The target was a helix-turn-helix transcriptional regulator from Oscillospiraceae. The site lay in its C-terminal half, on a largely helical surface with adjoining loops, and the binder was an antibody Fv.

Target sequence: MEANKIRAKIKEHGLNQNSVAEKIGISANSLSRKLCGKQDFTLTEVVALCEVLKIENPQEVFLN

Starting Fv: VH: QVQLVESGGVVVQPGGSLRLSCAASGFTFSSYNMHWVRQAPGKGLEWVSLILKNGAIIHYSDSVKGRFTISRDNSKNSLYLQMNSLRTEDTALYYCAKGGTGGRDDMAIDAWGQGTLVTVSS VL: QSVLTQPPSASGTPGQRVTISCSGSSALIGLTDVNWYQHLPGTAPKLLIYSNNNRPSGVPDRFSGSKSGTSASLAISGLQSEDEADYYCAALGLNFRYVFGGGTKLTVL

Backbone model:
């Protein structure tokens, strides 16, 4: 659920997962694993994603 | 052994500027987020600013936004705070503070310096 | 403006259990983990609890943390005279600002 909101935001900004991973300082492989639920995002990564993707309501994306 | 050593705290006049430095050792500086935290005389801890490990993402408390600039130089293991337009209410002991590696919670401060005293007085 | 509210003071006698509360909005406490710090006068602050209930190495197990809803709690069992200090809760808010509570001065009688 939350991962699809992140994927939609990436597409909305004309970005791709590789470029988003680069902007938040992790590998594309690491971002892919985290979006698939195989690893947790750190608080650093949550902050960085919200900055890059202009997410105004982090609770709607990361809280469940 | 993690060490954080702040320097640059002095007496300055209101409206003045001052740059604080923090020398880090005993850990891989570039792997951790860093904070500045201050404590005014007789008051509690007040968070001032955060800079993420890559140096690109920065947040400030409302009380200092627009006047203070946090920066880091990962090649020198150093954290900085440029303080402009200083006010008497900026008088405080300023701590350099290291974010931790507690898995998801990498914002928790797991090491602190001893602080450097900034006094803003006429 | 995010606010974490703590009682300004607490007290106990040696051997007692004392709790210190920390309350805030769901945006502040419901999203992120709560950390606790001990501040002995004349020294640097020290991390006591991170991620709501985890103790760093070297922190005695008589210190414990918990979180329920918009409230967090630090408990100190087997109170000792050296536990006399200021205690702060803290969290990363939704606006990505780190926020300390106002602090609680613990007196050991």
């Amino acid at each position: 659920m939350e991962a699809n909101k992140i994927r939609a935001k990436i597409k909305e900004h004309g970005l791709n997962q590789n470029s988003v991973a680069e902007k938040i300082g992790i590998s594309a492989n690491s971002l892919s694993r985290k979006l698939c639920g195989k690893q947790d995002f750190t608080l650093t990564e949550v902050v960085a994603l919200c900055e890059v993707l202009k997410i105004e309501n982090p609770q709607e994306v990361f809280l469940n | 052994q993690v060490q954080l050593v702040e320097s640059g705290g002095v007496v300055v006049q209101p409206g003045g500027s001052l740059r604080l430095s923090c020398a880090a050792s005993g850990f891989t500086f570039s792997s951790y987020n860093m904070h500045w935290v201050r404590q005014a005389p007789g008051k509690g801890l007040e968070w001032v600013s955060l800079i993420l490990k890559n140096g690109a993402i920065i947040h400030y408390s409302d009380s200092v936004k627009g006047r203070f600039t946090i920066s880091r130089d990962n090649s020198k293991n150093s954290l900085y705070l440029q303080m402009n337009s200083l006010r008497t209410e900026d008088t405080a002991l300023y701590y350099c503070a290291k974010g931790g590696t507690g898995g998801r919670d990498d914002m928790a401060i797991d090491a602190w310096g001893q602080g450097t005293l900034v006094t803003v007085s006429s | 403006q995010s606010v974490l509210t703590q009682p300004p003071s607490a007290s106990g006698t040696p051997g007692q259990r004392v709790t210190i509360s920390c309350s805030g909005s769901s945006a502040l406490i419901g999203l992120t983990d709560v950390n606790w710090y001990q501040h002995l006068p004349g020294t640097a602050p020290k991390l006591l609890i991170y991620s709501n209930n985890n103790r760093p190495s070297g922190v005695p197990d008589r210190f414990s943390g918990s979180k329920s809803g918009t409230s967090a709690s630090l408990a100190i069992s087997g109170l000792q005279s050296e536990d006399e200090a200021d205690y702060y809760c803290a969290a990363l808010g939704l606006n990505f600002r780190y926020v300390f509570g106002g602090g609680t001065k613990l007196t050991v009688l």

All structures were computed models of the target and binder together, and all outcomes were predicted from them rather than measured. Numbering is sequential along each chain, not by an antibody scheme. Binder residues are marked VH or VL, and unmarked residues belong to the target.

In the starting model, the Fv covered a hydrophobic patch of Leu43, Val46, Val47, Cys50 and Pro58. Beside it, VH Asn33 and VH Asp106 formed hydrogen bonds to Thr44. A script chose the mutations, and each mutant was compared with the parent sequence, meaning the best design up to that point.

## Mutant 1

VH p.Arg104Ile ranked far worse than the parent sequence. VH Arg104, in CDR-H3, had made a main-chain hydrogen bond to the backbone of Leu43, whereas the mutant could not be placed reliably on the target. That bond needs no particular side chain, but β-branched isoleucine may have disturbed the loop conformation supporting it.

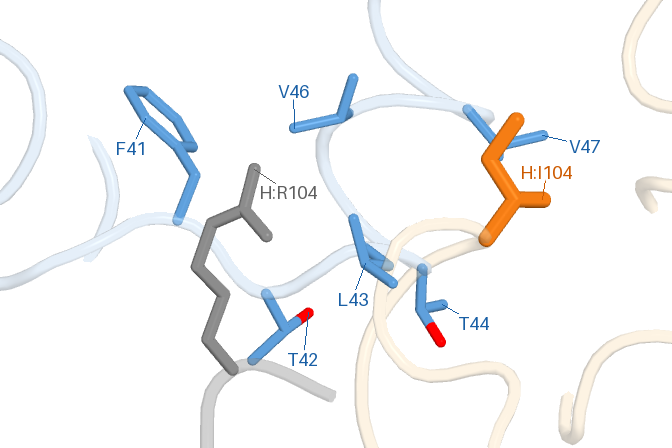
VH p.Arg104Ile is overlaid on the parent pose near Phe41 to Thr44, with the old side chain gray, the new one orange and target residues blue. Here and below, any dashes link polar atoms that lie close in one sampled model; the description keeps to bonds found in a majority of the models.

## Mutant 2

The pair VH p.Asp105Phe and VL p.Phe96Asn was strongly disfavored by the calculation. VH Asp105 had only grazed Leu43, while VL Phe96 in CDR-L3 had rested against Val46, Val47, Cys50 and Pro58. No dependable complex emerged. Losing the aromatic cover of this patch was a plausible cause, although neither mutation was tested alone.

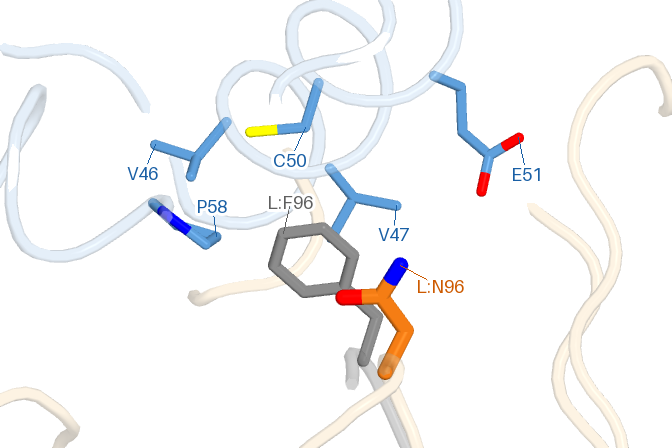
VL p.Phe96Asn is superimposed on the parent pose beside Val46, Val47, Cys50 and Pro58.

## Mutant 3

Combining VH p.Leu52Phe with VH p.Arg104Val had a large negative predicted effect. In the parent sequence, VH Leu52 in CDR-H2 lay against Val47 and VH Arg104 bonded to the Leu43 backbone. The mutant's binding mode was uncertain. Crowding by the ring, another β-branched residue in CDR-H3, or both could have been responsible.

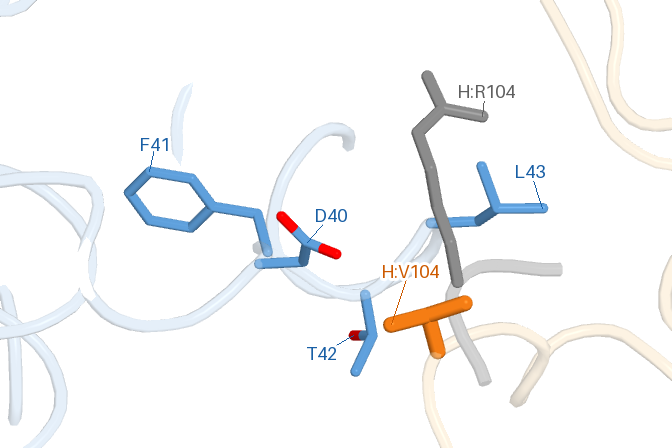
VH p.Arg104Val is shown with Asp40, Phe41, Thr42 and Leu43.

## Mutant 4

With VH p.Gly103Leu and VL p.Leu31Tyr, the Fv ranked much worse. VH Gly103 had made marginal contact with Thr42, as had VL Leu31 in CDR-L1 with Pro58 and Leu63. Both mutations added bulk, which may have been hard to accommodate, but the model was too uncertain to locate the problem.

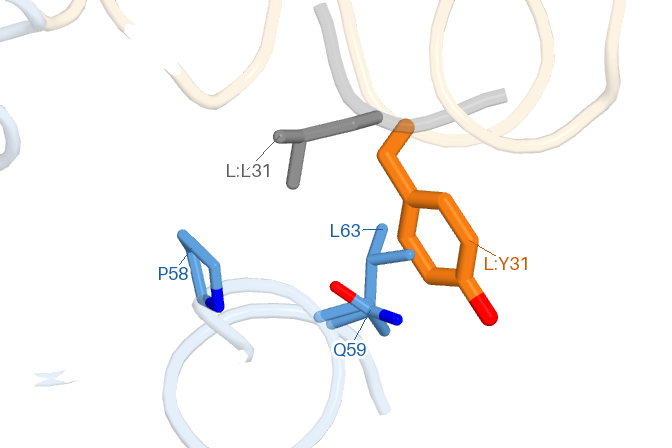
VL p.Leu31Tyr is overlaid on the parent pose near Pro58, Gln59 and Leu63.

## Mutant 5

VL p.Leu94Val ranked about level with the parent sequence and was not kept. Leucine at this CDR-L3 position had touched Pro58 and Gln59, and the shorter valine reached only Gln59. Its contact with Pro58 therefore appeared dispensable in this background.

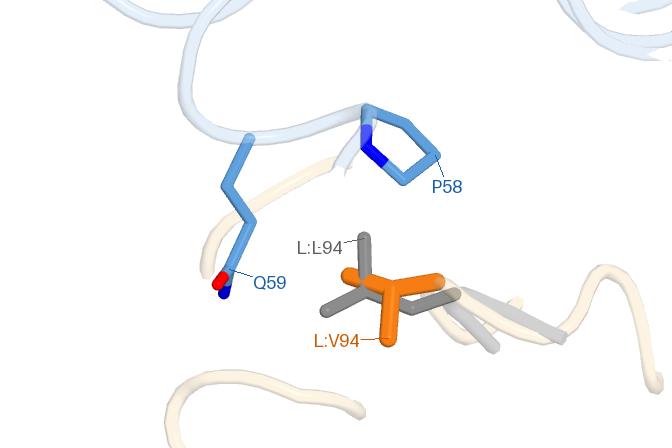
VL p.Leu94Val is shown beside Pro58 and Gln59.

## Mutant 6

The calculation strongly disfavored VH p.Gly103Phe. The glycine had scarcely reached Thr42, yet replacing it left the Fv without a reliable placement. Glycine fits tight spaces and permits unusual backbone angles, and CDR-H3 may have needed either property. This would also fit the result with leucine in mutant 4.

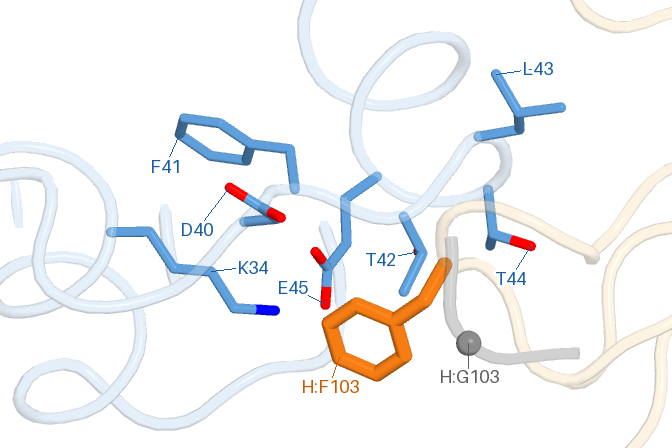
VH p.Gly103Phe is superimposed on the parent pose near Lys34 and Asp40 to Glu45.

## Mutant 7

VH p.Arg104Met together with VH p.Asp105Ser ranked far worse. The original residues had supplied the backbone bond and a glancing contact to Leu43, and the mutant gave no trustworthy arrangement for comparison. Methionine is unbranched, so β-branching could not account for this result. Removing two charged side chains may have altered the loop, but the contacts did not settle the cause.

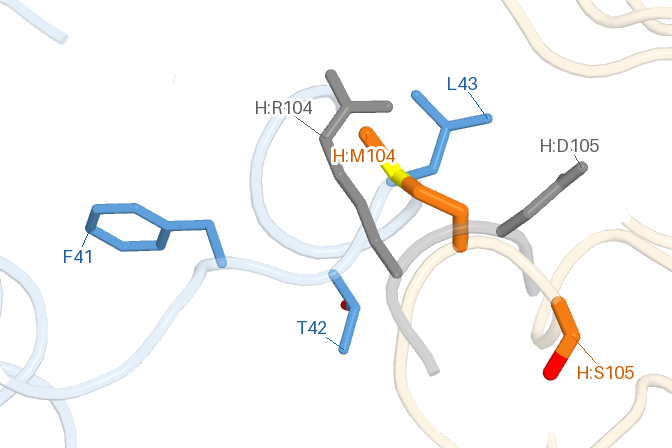
VH p.Arg104Met and VH p.Asp105Ser are shown with Phe41, Thr42 and Leu43.

## Mutant 8

The predicted effect of VH p.Leu52Ala was negative. Leucine had packed against Val47, whereas alanine held no consistent contact. The hydrogen bond from VH Asn33 to Thr44 also disappeared, along with the packing of VH Ile57 on Glu51 and VL Phe96 on Val46.

In exchange, VH Asn54 bonded to the Gly25 backbone, VH Met107 met Thr44 and VL Leu92 met Val47. These scattered changes suggested that VH Leu52 helped to seat the whole interface. The starting Fv remained the parent sequence.

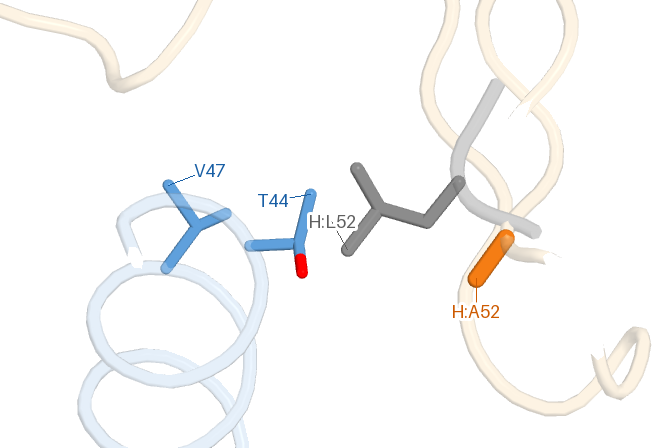
VH p.Leu52Ala is shown beside Thr44 and Val47.

## Mutant 9

VH p.His59Tyr ranked better and was carried forward. Histidine at this CDR-H2 position had only brushed Val47 and Glu51. Tyrosine packed against Val47 and formed a hydrogen bond to Glu51, while VH Arg104 gained contact with Asp40. The longer side chain probably suited the edge of the patch, offering a ring to the valine and a hydroxyl to the glutamate.

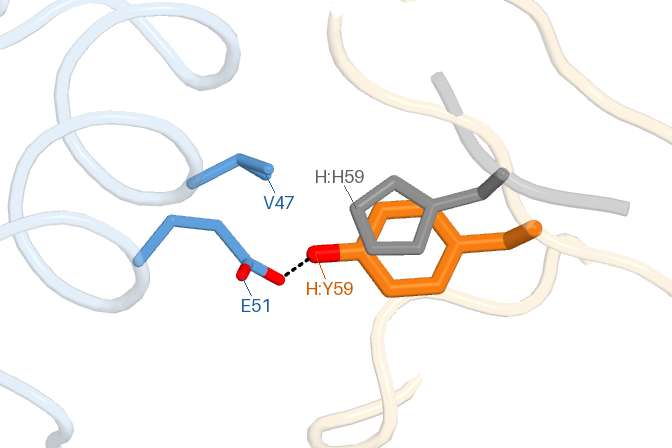
VH p.His59Tyr is shown with Val47 and Glu51.

## Mutant 10

Against the new parent sequence, VH p.Met107Gln was heavily disfavored. The CDR-H3 methionine had lain against Leu43, and with glutamine the complex was poorly defined. Since the two are similar in size, the likelier difficulty was a polar amide facing a nonpolar side chain.

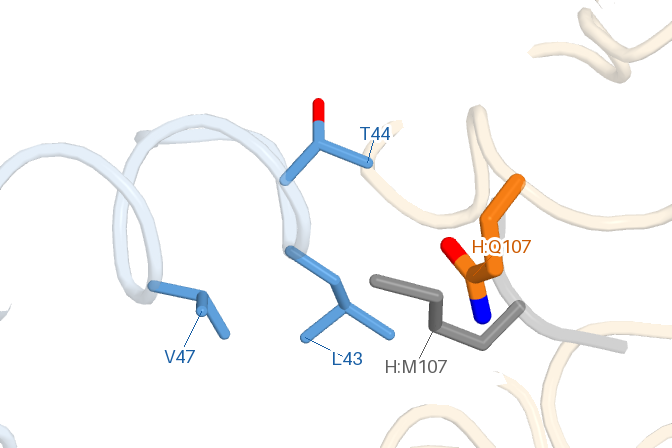
VH p.Met107Gln is shown near Leu43, Thr44 and Val47.

## Mutant 11

For VH p.Asp106Val, the predicted effect was strongly negative. The CDR-H3 aspartate had sat against Thr44 and formed hydrogen bonds to both its side chain and its backbone. The mutant could not be positioned with confidence. A valine side chain cannot accept hydrogen bonds, so the mutation probably removed a polar anchor.

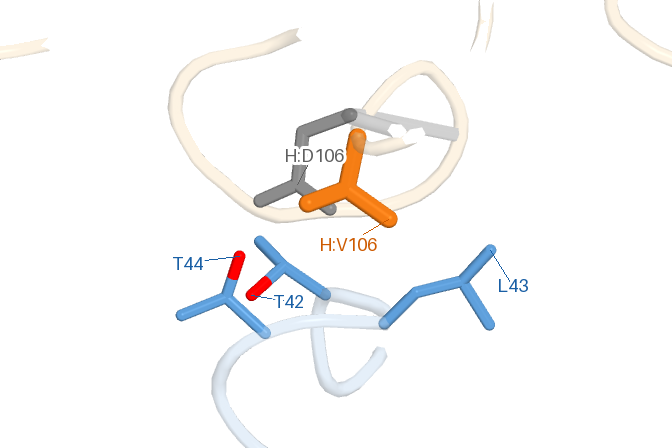
VH p.Asp106Val is overlaid on the parent pose beside Thr42, Leu43 and Thr44.

## Mutant 12

VL p.Leu92Phe was favored by the calculation and joined VH p.His59Tyr in the parent sequence. Leucine at this CDR-L3 position had contacted Leu43, whereas phenylalanine spanned Leu43 and Val47. VH Ile57 also gained contact with Val47. The two target residues lay about one helical turn apart, and the broader ring seemed to cover their shared face more fully.

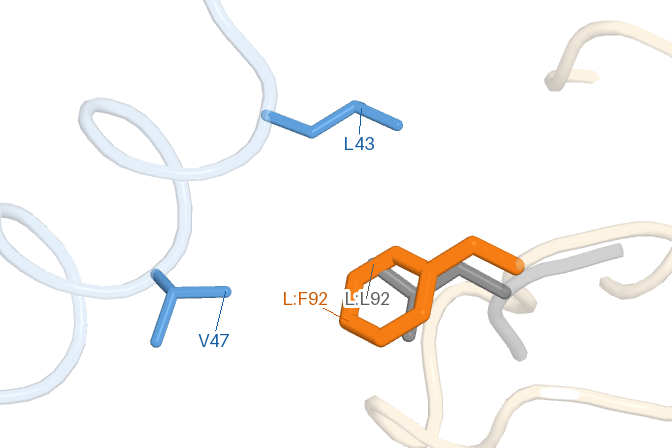
VL p.Leu92Phe is shown with Leu43 and Val47.

## Mutant 13

VH p.Leu52Gln ranked far worse. The leucine had rested on Val47, and no credible binding mode was found with glutamine. Taken with the alanine result, this suggested a need for both sufficient size and nonpolar character.

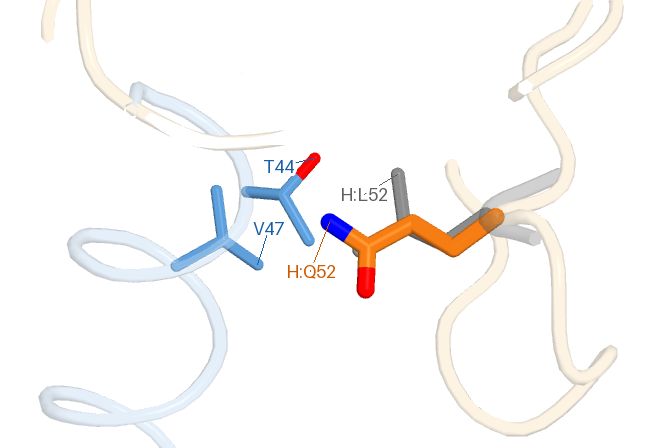
VH p.Leu52Gln is superimposed on the parent pose near Thr44 and Val47.

## Mutant 14

VH p.Arg104Leu with VL p.Leu94Phe had a positive predicted effect, and both were retained. VH Leu104 preserved the backbone bond to Leu43 and packed against Asp40 and Thr42. VL Phe94 reached Pro58 and Gln59, where the leucine in the parent sequence had by then contacted only Gln59.

Either mutation could have produced the gain. Arginine was evidently not essential at VH position 104 in this background. Leucine branches farther from the backbone than isoleucine or valine and may have suited the loop better.

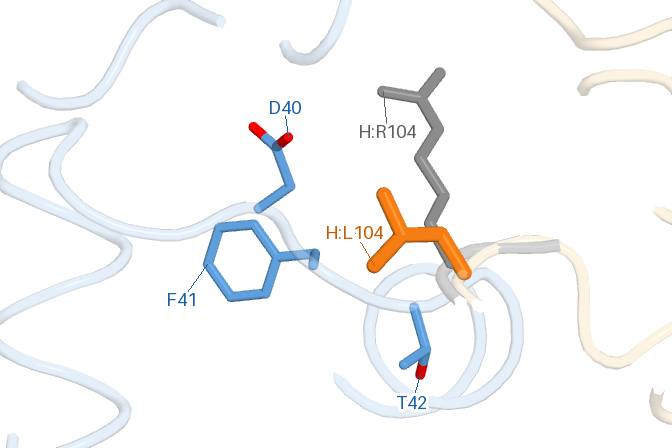
VH p.Arg104Leu is shown beside Asp40, Phe41 and Thr42.

## Mutant 15

The calculation strongly disfavored VH p.Leu52Tyr combined with VH p.Tyr59Lys. Both parent residues had pressed against Val47, and VH Tyr59 had also bonded to Glu51. The mutant's placement was unresolved. Lysine could in principle pair with Glu51, but losing the ring at VH position 59 or crowding VH position 52 may have outweighed any benefit.

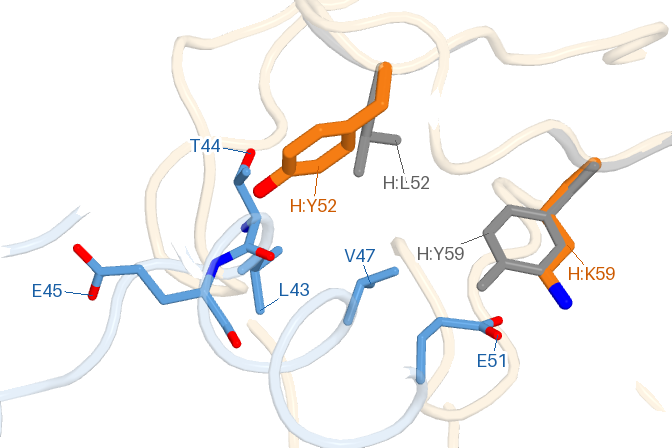
VH p.Leu52Tyr and VH p.Tyr59Lys are overlaid on the parent pose near Thr44, Val47 and Glu51.

## Final design and site preferences

The best design was mutant 14, which carried VH p.His59Tyr, VH p.Arg104Leu, VL p.Leu92Phe and VL p.Leu94Phe. It ranked far better than the starting Fv, and its interface was predicted with confidence.

Final Fv: VH: QVQLVESGGVVVQPGGSLRLSCAASGFTFSSYNMHWVRQAPGKGLEWVSLILKNGAIIYYSDSVKGRFTISRDNSKNSLYLQMNSLRTEDTALYYCAKGGTGGLDDMAIDAWGQGTLVTVSS VL: QSVLTQPPSASGTPGQRVTISCSGSSALIGLTDVNWYQHLPGTAPKLLIYSNNNRPSGVPDRFSGSKSGTSASLAISGLQSEDEADYYCAAFGFNFRYVFGGGTKLTVL

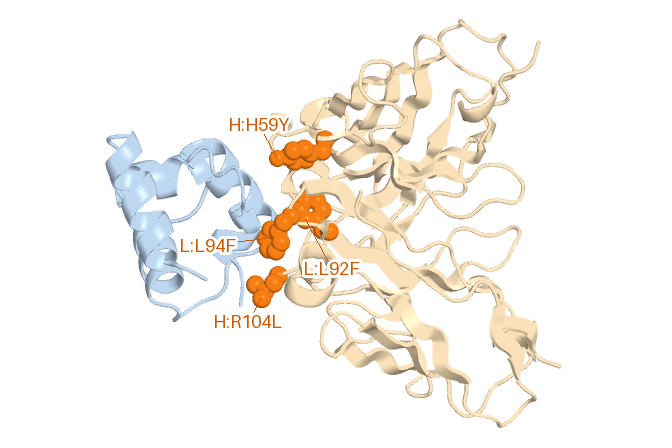
The whole final complex is shown with the target pale blue, the binder pale orange and side chains that differ from the start as orange spheres.

The predictions favored broad nonpolar coverage of Leu43, Val47 and the surface extending to Pro58. This came from aromatic rings at VL Phe92, VL Phe94 and VL Phe96, and from nonaromatic hydrophobic side chains at VH Leu52, VH Ile57 and VH Met107. At the polar margins, they favored hydrogen bonds from VH Asp106 and VH Asn33 to Thr44, and from VH Tyr59 to Glu51. The preferred CDR-H3 kept VH Gly103 and the backbone bond from VH position 104 to Leu43, which both arginine and leucine supported.

Single mutations argued against bulk at VH position 103, isoleucine at VH position 104, loss of the VH Asp106 carboxylate, a polar amide at VH positions 52 or 107, and truncation of VH Leu52. Aromatic residues at VH position 52, tyrosine at VL position 31, and replacement of VH Asp105, VH Tyr59 or VL Phe96 were disfavored only in pairs, so the case for avoiding them was less certain.